A binder at this site on a PqqD family protein from Flavobacterium has to solve two chemical problems at once. Aromatic and aliphatic side chains offer surfaces to cover, but among them lie aspartates, an arginine and exposed backbone groups that need polar partners if they lose their water. The binder was a 126-residue nanobody. All structures and binding outcomes here came from computational prediction, and none was measured experimentally.

Target sequence: MKFKITVPAGYQVKNYGNDNLDINVILENKEIFFATLFTTNNIKMLLERDESAFFWAHTMVILKDLKKETIKKFVQEAIDSESLEAIFYKIGNLGQTKGYPSKFEKITDFSNKSE

Starting nanobody: QVQLQESGGGLVQAGGSLRLSCAASERISSFKSVGWFRQGPGKEREFAAAIIRLTDRTYYADSVKGRFTISRDNDKNTVYLQMNSLKPDDTAVYYCAAQLLSRLGLAVYEEVYDYWGQGTQVTVSS

Modelled complex:
């Protein structure tokens, strides 16, 4: 299954090893999935900021770093292992979910953009 | 019911600065994100900036990056948009919006925002 990854407009990498990021995974069949990616250092920093005994987020995934290659490898593995719906939350489908692009072909894939 | 009230708009000369405020009737901790959208004359409303409450991650439209800064003050239940180096193209009605914690989706899309303010006019003269 072909897929594309999108990130919020205006995303700029602060530190690949200490960051968080909301993403969509969009499949060629038009399904739209959502998750929030974190690095362990970022979670540690946020727990300390809030002096909190716990950390949680909807559809939370922890990666070693938020380099495009790492994100792409993770998403590919989730698809190949048929784990996408267990890890991500399905928001809806292109053409039926308002606010999202209508056609898969018109989507710019974040994971294939030059840095 | 959540109410959002924008303030700080006005007339400013190109190159000037303004700070917009968005006061919320409920704690900011009730939201996933707070965003600013803008609608210029004859244009569709577009994303300008957002802040994610949990992480303080900020996002900016390319057209405002480096010039606008979004921030929050939890004690005052207020989100700010500091706008510097203003250009005539920044002339728009600016809307504050809030995304509920339960609403999933990217904060740059207006459809994920559950509550909206009435808007405040910013006019940048040449």

Residues are numbered sequentially along each chain, with no antibody numbering scheme. At the start, the binder's CDR2 loop lay against the target's Asp19, Asn20, Arg49 and Phe55, while CDR3 reached from Pro8 across Phe34 to Tyr100. Each step made swaps in the template, meaning the best design so far, and was compared with it.

## Step 1

L106M+Y109I made the modelled interaction much stronger and became the template. In CDR3, Met106 kept leucine's contacts with the target's Pro8, Asp22, Ile23, Asn24 and Phe34 and also reached Val7. Ile109 covered the target's Gly99 and Tyr100 as tyrosine had. Flexible methionine may have fitted the strand surface better, though the two swaps share the credit.

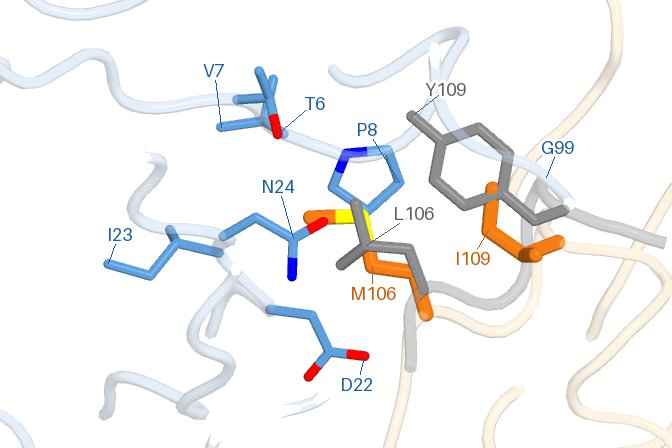
L106M+Y109I near the target's Val7, Pro8, Asn24 and Gly99, with old side chains in gray, new ones in orange and target residues in blue. The close-ups each come from a single predicted structure, whose polar contacts are dashed; the description keeps to bonds found in a majority of the models.

## Step 2

With K32N+Y59S, the modelled interaction became much weaker. Lys32 in CDR1 had formed a salt bridge with the target's Asp22, whereas asparagine made no lasting contact. In CDR2, Ser59 only grazed the target where tyrosine had rested on Pro8 and Tyr11. Either loss could have mattered.

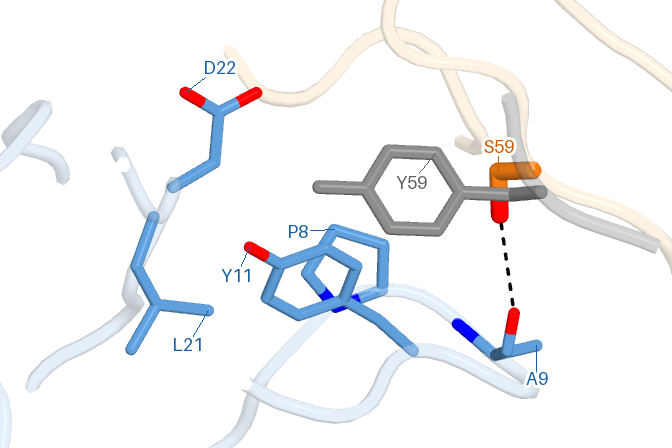
Y59S beside the target's Pro8, Ala9 and Tyr11.

## Step 3

R53D+L101Q weakened the modelled interaction. Binder position 53 hardly reached the target's Arg49 with either charge, so aspartate gained no salt bridge. Gln101 kept leucine's backbone hydrogen bond to the target's His58. These contacts did not explain the decline.

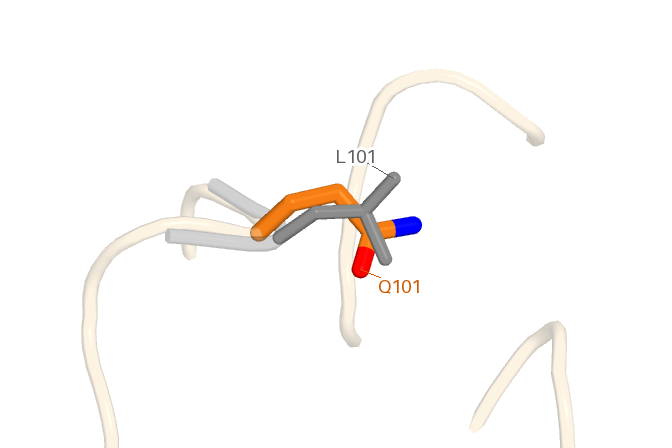
L101Q, with no target residue close enough to be drawn.

## Step 4

L104I+V112F strengthened the modelled interaction, and both swaps were carried forward. Ile104 sat against the target's Phe34, His58 and Tyr89, just as leucine had. The visible gain was at the binder's Phe112, which lay on the target's Ile91 and Tyr100, where valine had made no steady contact. The larger ring plausibly bridged a gap to this hydrophobic patch.

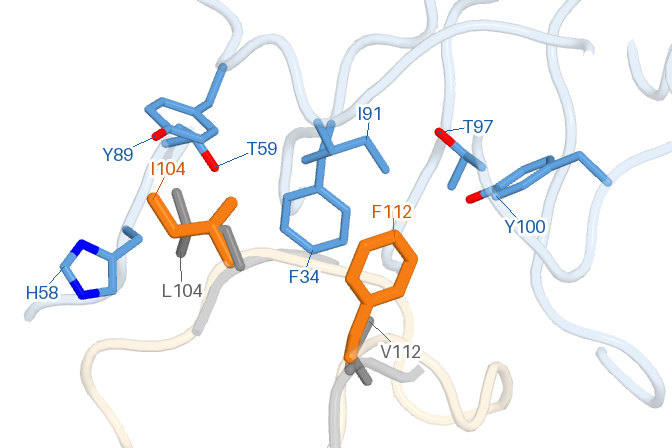
L104I+V112F among the target's Phe34, His58, Tyr89, Ile91 and Tyr100.

## Step 5

The modelled interaction got weaker with G105V+F112L. The binder's Val105, like glycine, only brushed the target's Phe34, and neighbouring Met106 lost its contact with that ring. Leu112 left the target's Ile91 and scarcely met Tyr100, suggesting that it lacked phenylalanine's reach.

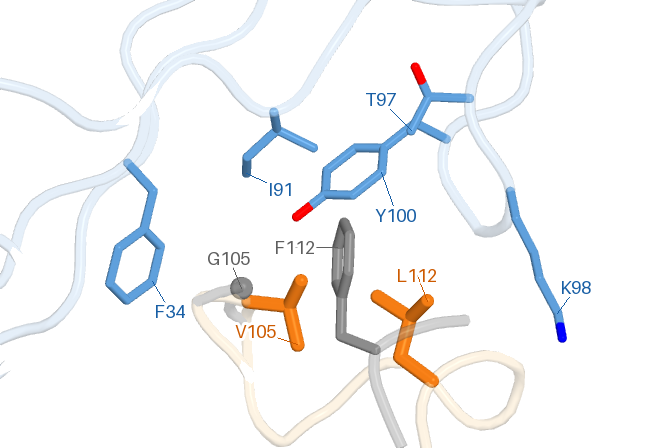
G105V+F112L near the target's Phe34, Ile91 and Tyr100.

## Step 6

L54I+R57S gave a weaker modelled interaction. In CDR2, Ile54 still touched the target's Phe55 but lost the backbone hydrogen bond to Arg49. Short, neutral Ser57 kept a hydrogen bond to the target's Asn20 while giving up arginine's salt bridge with Asp19, its bond to the Asn20 backbone and its contact with Tyr11.

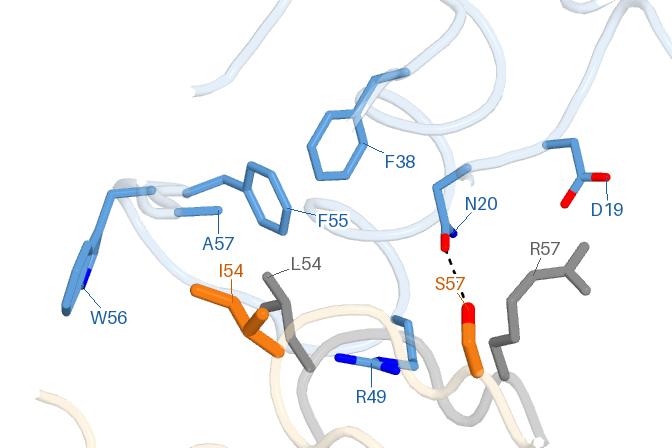
L54I+R57S near the target's Asp19, Asn20, Arg49 and Phe55.

## Step 7

T55E+G105F left the modelled interaction much weaker. The complex could not be placed reliably, so the new contacts were unknown. The binder's Thr55 had nestled against the target's Asn20, Phe38 and Leu46, probably a poor setting for a carboxylate. A ring replacing the binder's Gly105 may also have crowded CDR3.

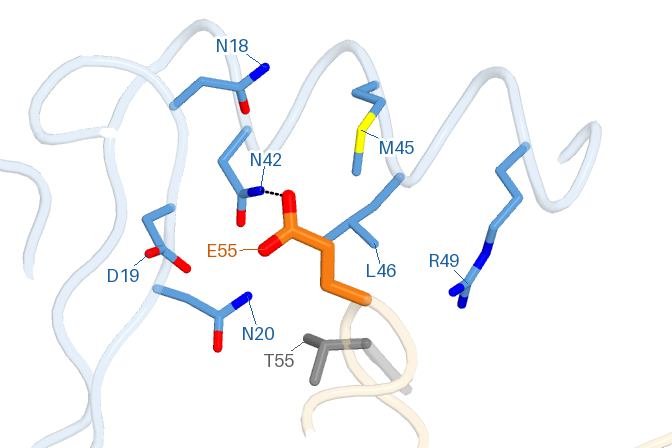
T55E near the target's Asp19, Asn20, Leu46 and Arg49.

## Step 8

After T55N+R57N, the modelled interaction weakened sharply. The binder's Asn55 hydrogen-bonded to the target's Asp19 but abandoned threonine's packing on Asn20, Phe38 and Leu46. Asn57 lost the Asp19 salt bridge and the bonds to Asn20. A new salt bridge from the binder's Arg53 to the target's Asp50 evidently did not compensate.

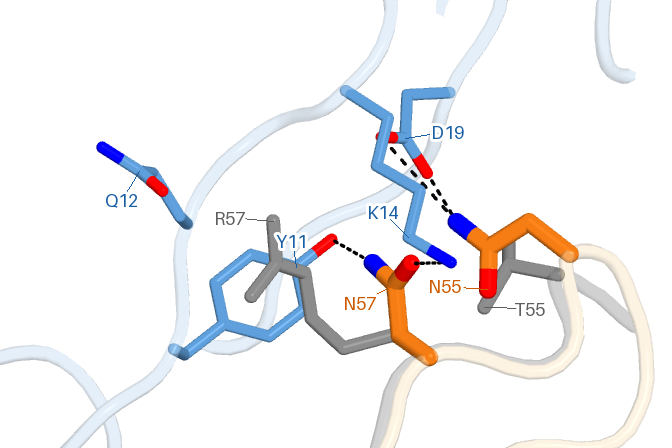
T55N+R57N near the target's Tyr11, Gln12, Lys14 and Asp19, with the old binder laid onto the new pose.

## Step 9

L54H+D56G also made the modelled interaction far weaker. The binder's His54 touched the target's Phe55 and Trp56 but lost the backbone bond to Arg49, and Gly56 removed the salt bridge to that same arginine. The binder's Arg53 picked up a backbone bond to it, apparently a poor substitute for charge pairing.

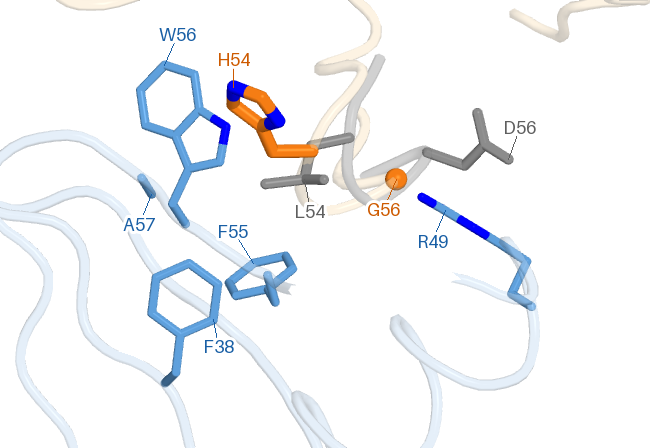
L54H+D56G beside the target's Arg49, Phe55 and Trp56.

## Step 10

Y59L+I104G lowered the strength of the modelled interaction. The binder's Leu59 preserved packing on the target's Pro8 and Tyr11. Gly104, lacking a side chain, left the target's Phe34, His58 and Tyr89 largely uncovered. That seemed the likelier cost, although hydrogen bonds elsewhere were lost too.

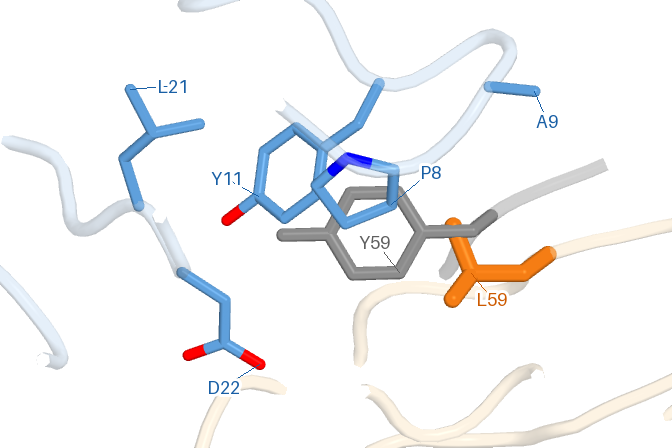
Y59L beside the target's Pro8 and Tyr11.

## Step 11

The modelled interaction weakened with L54Y+L101F. The binder's Tyr54 kept leucine's contacts and added the target's Phe38, while Phe101 retained the backbone bond to the target's His58. The binder's Arg57 shifted a backbone hydrogen bond from the target's Asn20 to Gln12. None of this clearly accounted for the result.

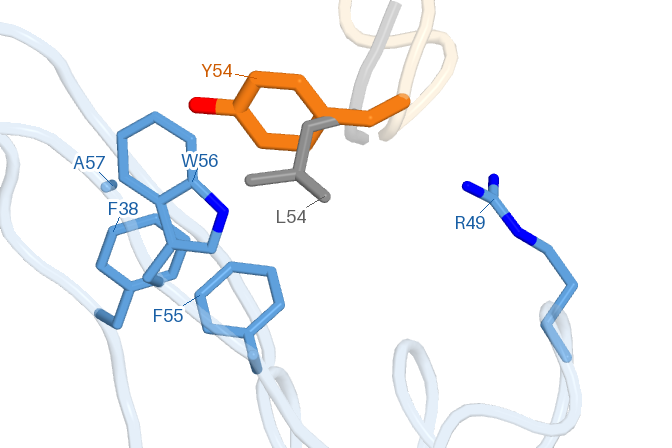
L54Y near the target's Phe38, Arg49 and Phe55.

## Step 12

D56N+F112L produced a weaker modelled interaction. The binder's Asn56 resembled aspartate in shape but, without the charge, lost the salt bridge to the target's Arg49. Leu112 again failed to replace the ring against the target's Ile91 and Tyr100. Both swaps removed contacts, so their costs could not be separated.

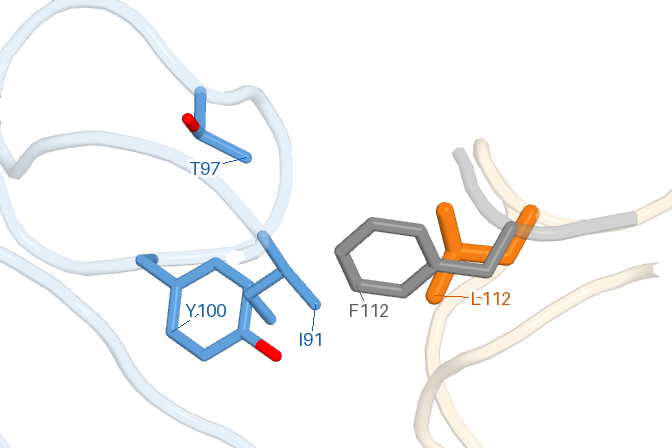
F112L near the target's Ile91, Thr97 and Tyr100.

## Step 13

With L101R+M106L, the modelled interaction lost strength. The binder's Arg101 traded the backbone bond to the target's His58 for packing and a hydrogen bond at Trp56. Leu106 held the target's Asp22, Asn24 and Phe34 but let go of Val7, Pro8 and Ile23, consistent with methionine having the better reach.

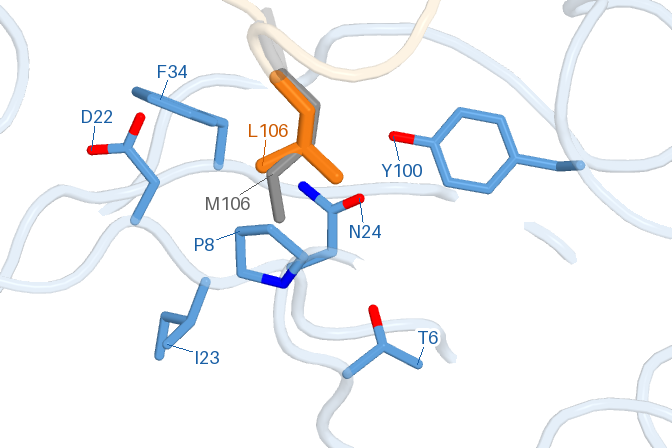
M106L among the target's Pro8, Asp22, Ile23, Asn24 and Phe34.

## Step 14

I104L+M106L restored two starting leucines, and the modelled interaction got weaker. The binder's Leu104 touched the same target residues as isoleucine, and Leu106 lost only the target's Val7. Finer differences in side-chain shape may have contributed.

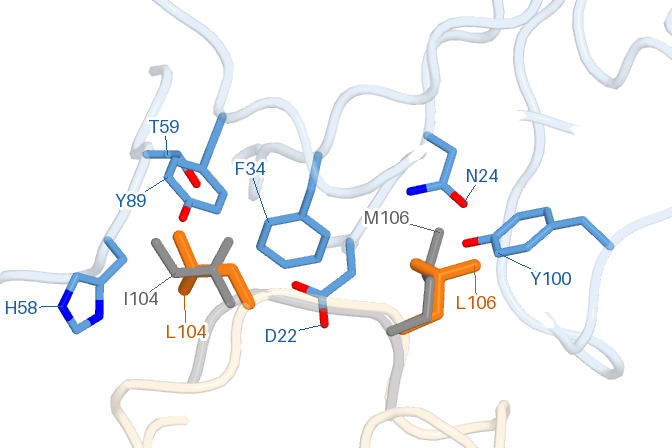
I104L+M106L near the target's Asp22, Asn24, Phe34, His58 and Tyr89.

## Step 15

I104L+I109F weakened the modelled interaction greatly. This time the binder's Leu104 lost the target's Phe34. Phe109 spread beyond the target's Tyr100 to Gly99, Lys106 and Ile107, but the broader contact brought no net benefit. Since tyrosine here had been replaced in a favorable step, a ring may suit this position poorly.

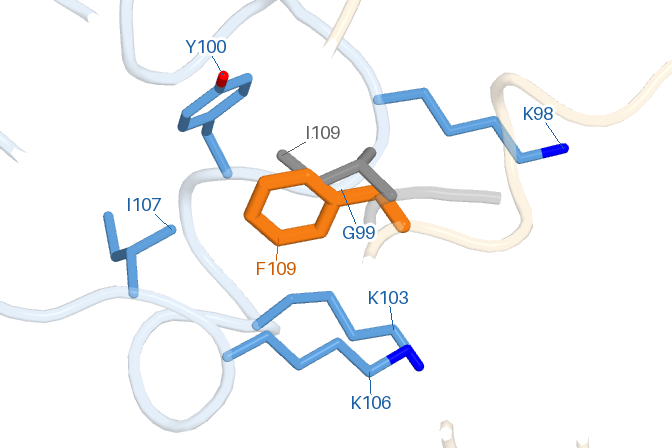
I109F near the target's Gly99, Tyr100, Lys106 and Ile107.

## Step 16

L54N+R57K made the modelled interaction stronger and became the new template. The binder's Asn54 kept the backbone bond to the target's Arg49 and the contact with Phe55, and added a hydrogen bond to the Trp56 backbone. Lys57 left the target's Tyr11 but preserved the Asp19 salt bridge and bonded to the backbones of Gln12 and Asn20. The binder's Thr55 also gained the target's Phe55, and Tyr59 bonded to the Asp22 backbone. Together, the swaps seemed to satisfy exposed backbone groups without sacrificing charge pairing.

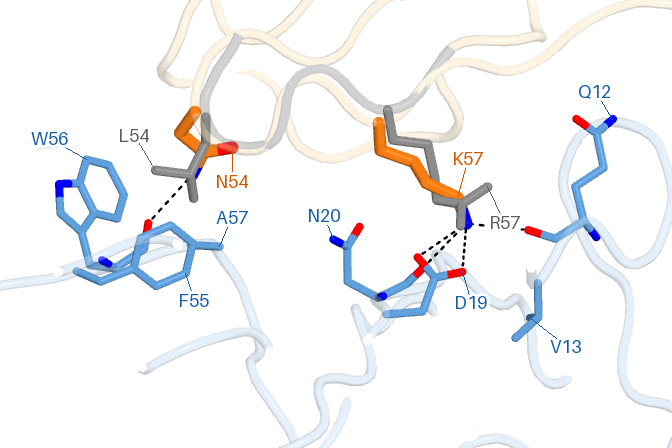
L54N+R57K among the target's Gln12, Asp19, Asn20, Phe55 and Trp56.

## Step 17

Y59G+S102G gave a much weaker modelled interaction. The binder's Gly59 lost tyrosine's packing on the target's Pro8 and its bond to the Asp22 backbone, while Asn54 and Thr55 slipped off the target's Phe55. Binder position 102 made little contact before or after, which pointed to the missing tyrosine, though extra loop flexibility could have contributed.

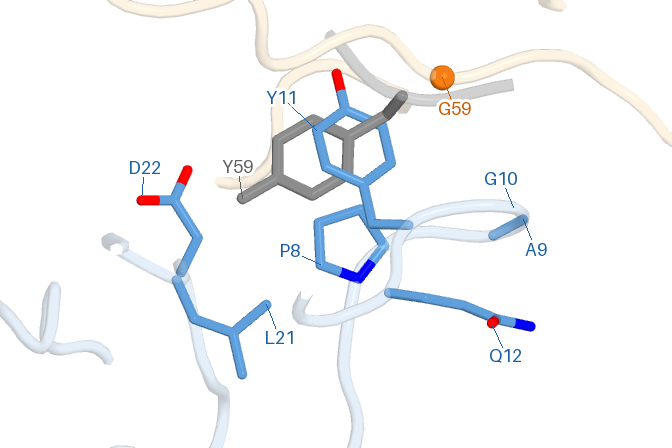
Y59G near the target's Pro8, Tyr11 and Asp22.

## Step 18

Under I52E+F112I, the modelled interaction became far weaker. The binder's Ile52 had hardly touched the target's Asp22, and glutamate put a like charge beside it, probably causing repulsion. Ile112 lost the packing on the target's Ile91 and Tyr100, as leucine had earlier.

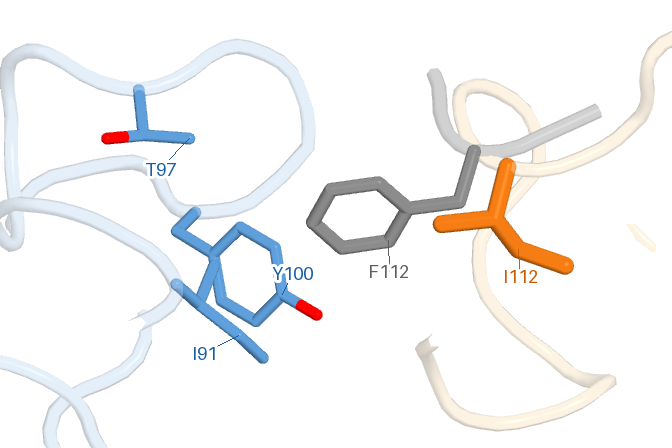
F112I near the target's Ile91, Thr97 and Tyr100.

## What the predictions favor

The best design was the template from step 16, carrying L54N+R57K+L104I+L106M+Y109I+V112F. Its modelled interaction was much stronger than the starting nanobody's, and its interface was predicted with confidence.

Final nanobody: QVQLQESGGGLVQAGGSLRLSCAASERISSFKSVGWFRQGPGKEREFAAAIIRNTDKTYYADSVKGRFTISRDNDKNTVYLQMNSLKPDDTAVYYCAAQLLSRIGMAVIEEFYDYWGQGTQVTVSS

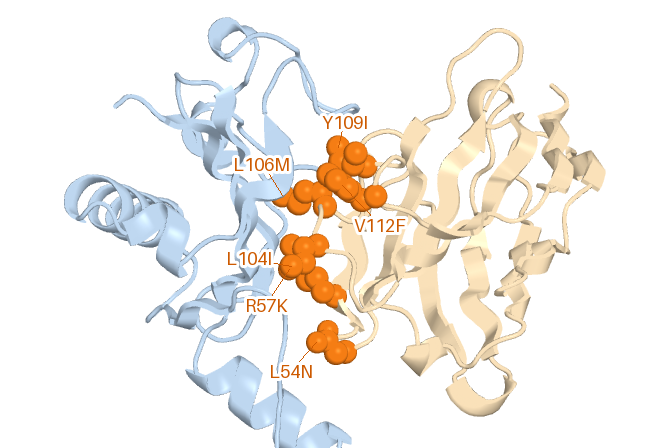
The whole final complex, with the target in pale blue, the binder in pale orange and side chains that differ from the start as orange spheres.

Because swaps came in pairs, preferences at single positions remain inferences. In CDR2, the predictions favor matched polar chemistry: Asp56 opposite the target's Arg49, a long positive side chain at 57 opposite Asp19, and Asn54 reaching the Trp56 backbone. They also favor compact Thr55 against the target's Phe38 and Leu46, and Tyr59 over Pro8.

In CDR3, they favor hydrophobic side chains of particular shapes: Ile104 against the target's Phe34, His58 and Tyr89, flexible Met106 reaching Val7, Ile109 at Tyr100, and an aromatic ring at 112 spanning Ile91 and Tyr100.

The predictions argue against neutralizing binder positions 56 or 57, shrinking 59, 104 or 112, adding bulk at 105 or a ring at 109, and placing an acid near the target's Asp22. Touching more target residues was not enough in itself to strengthen the modelled interaction.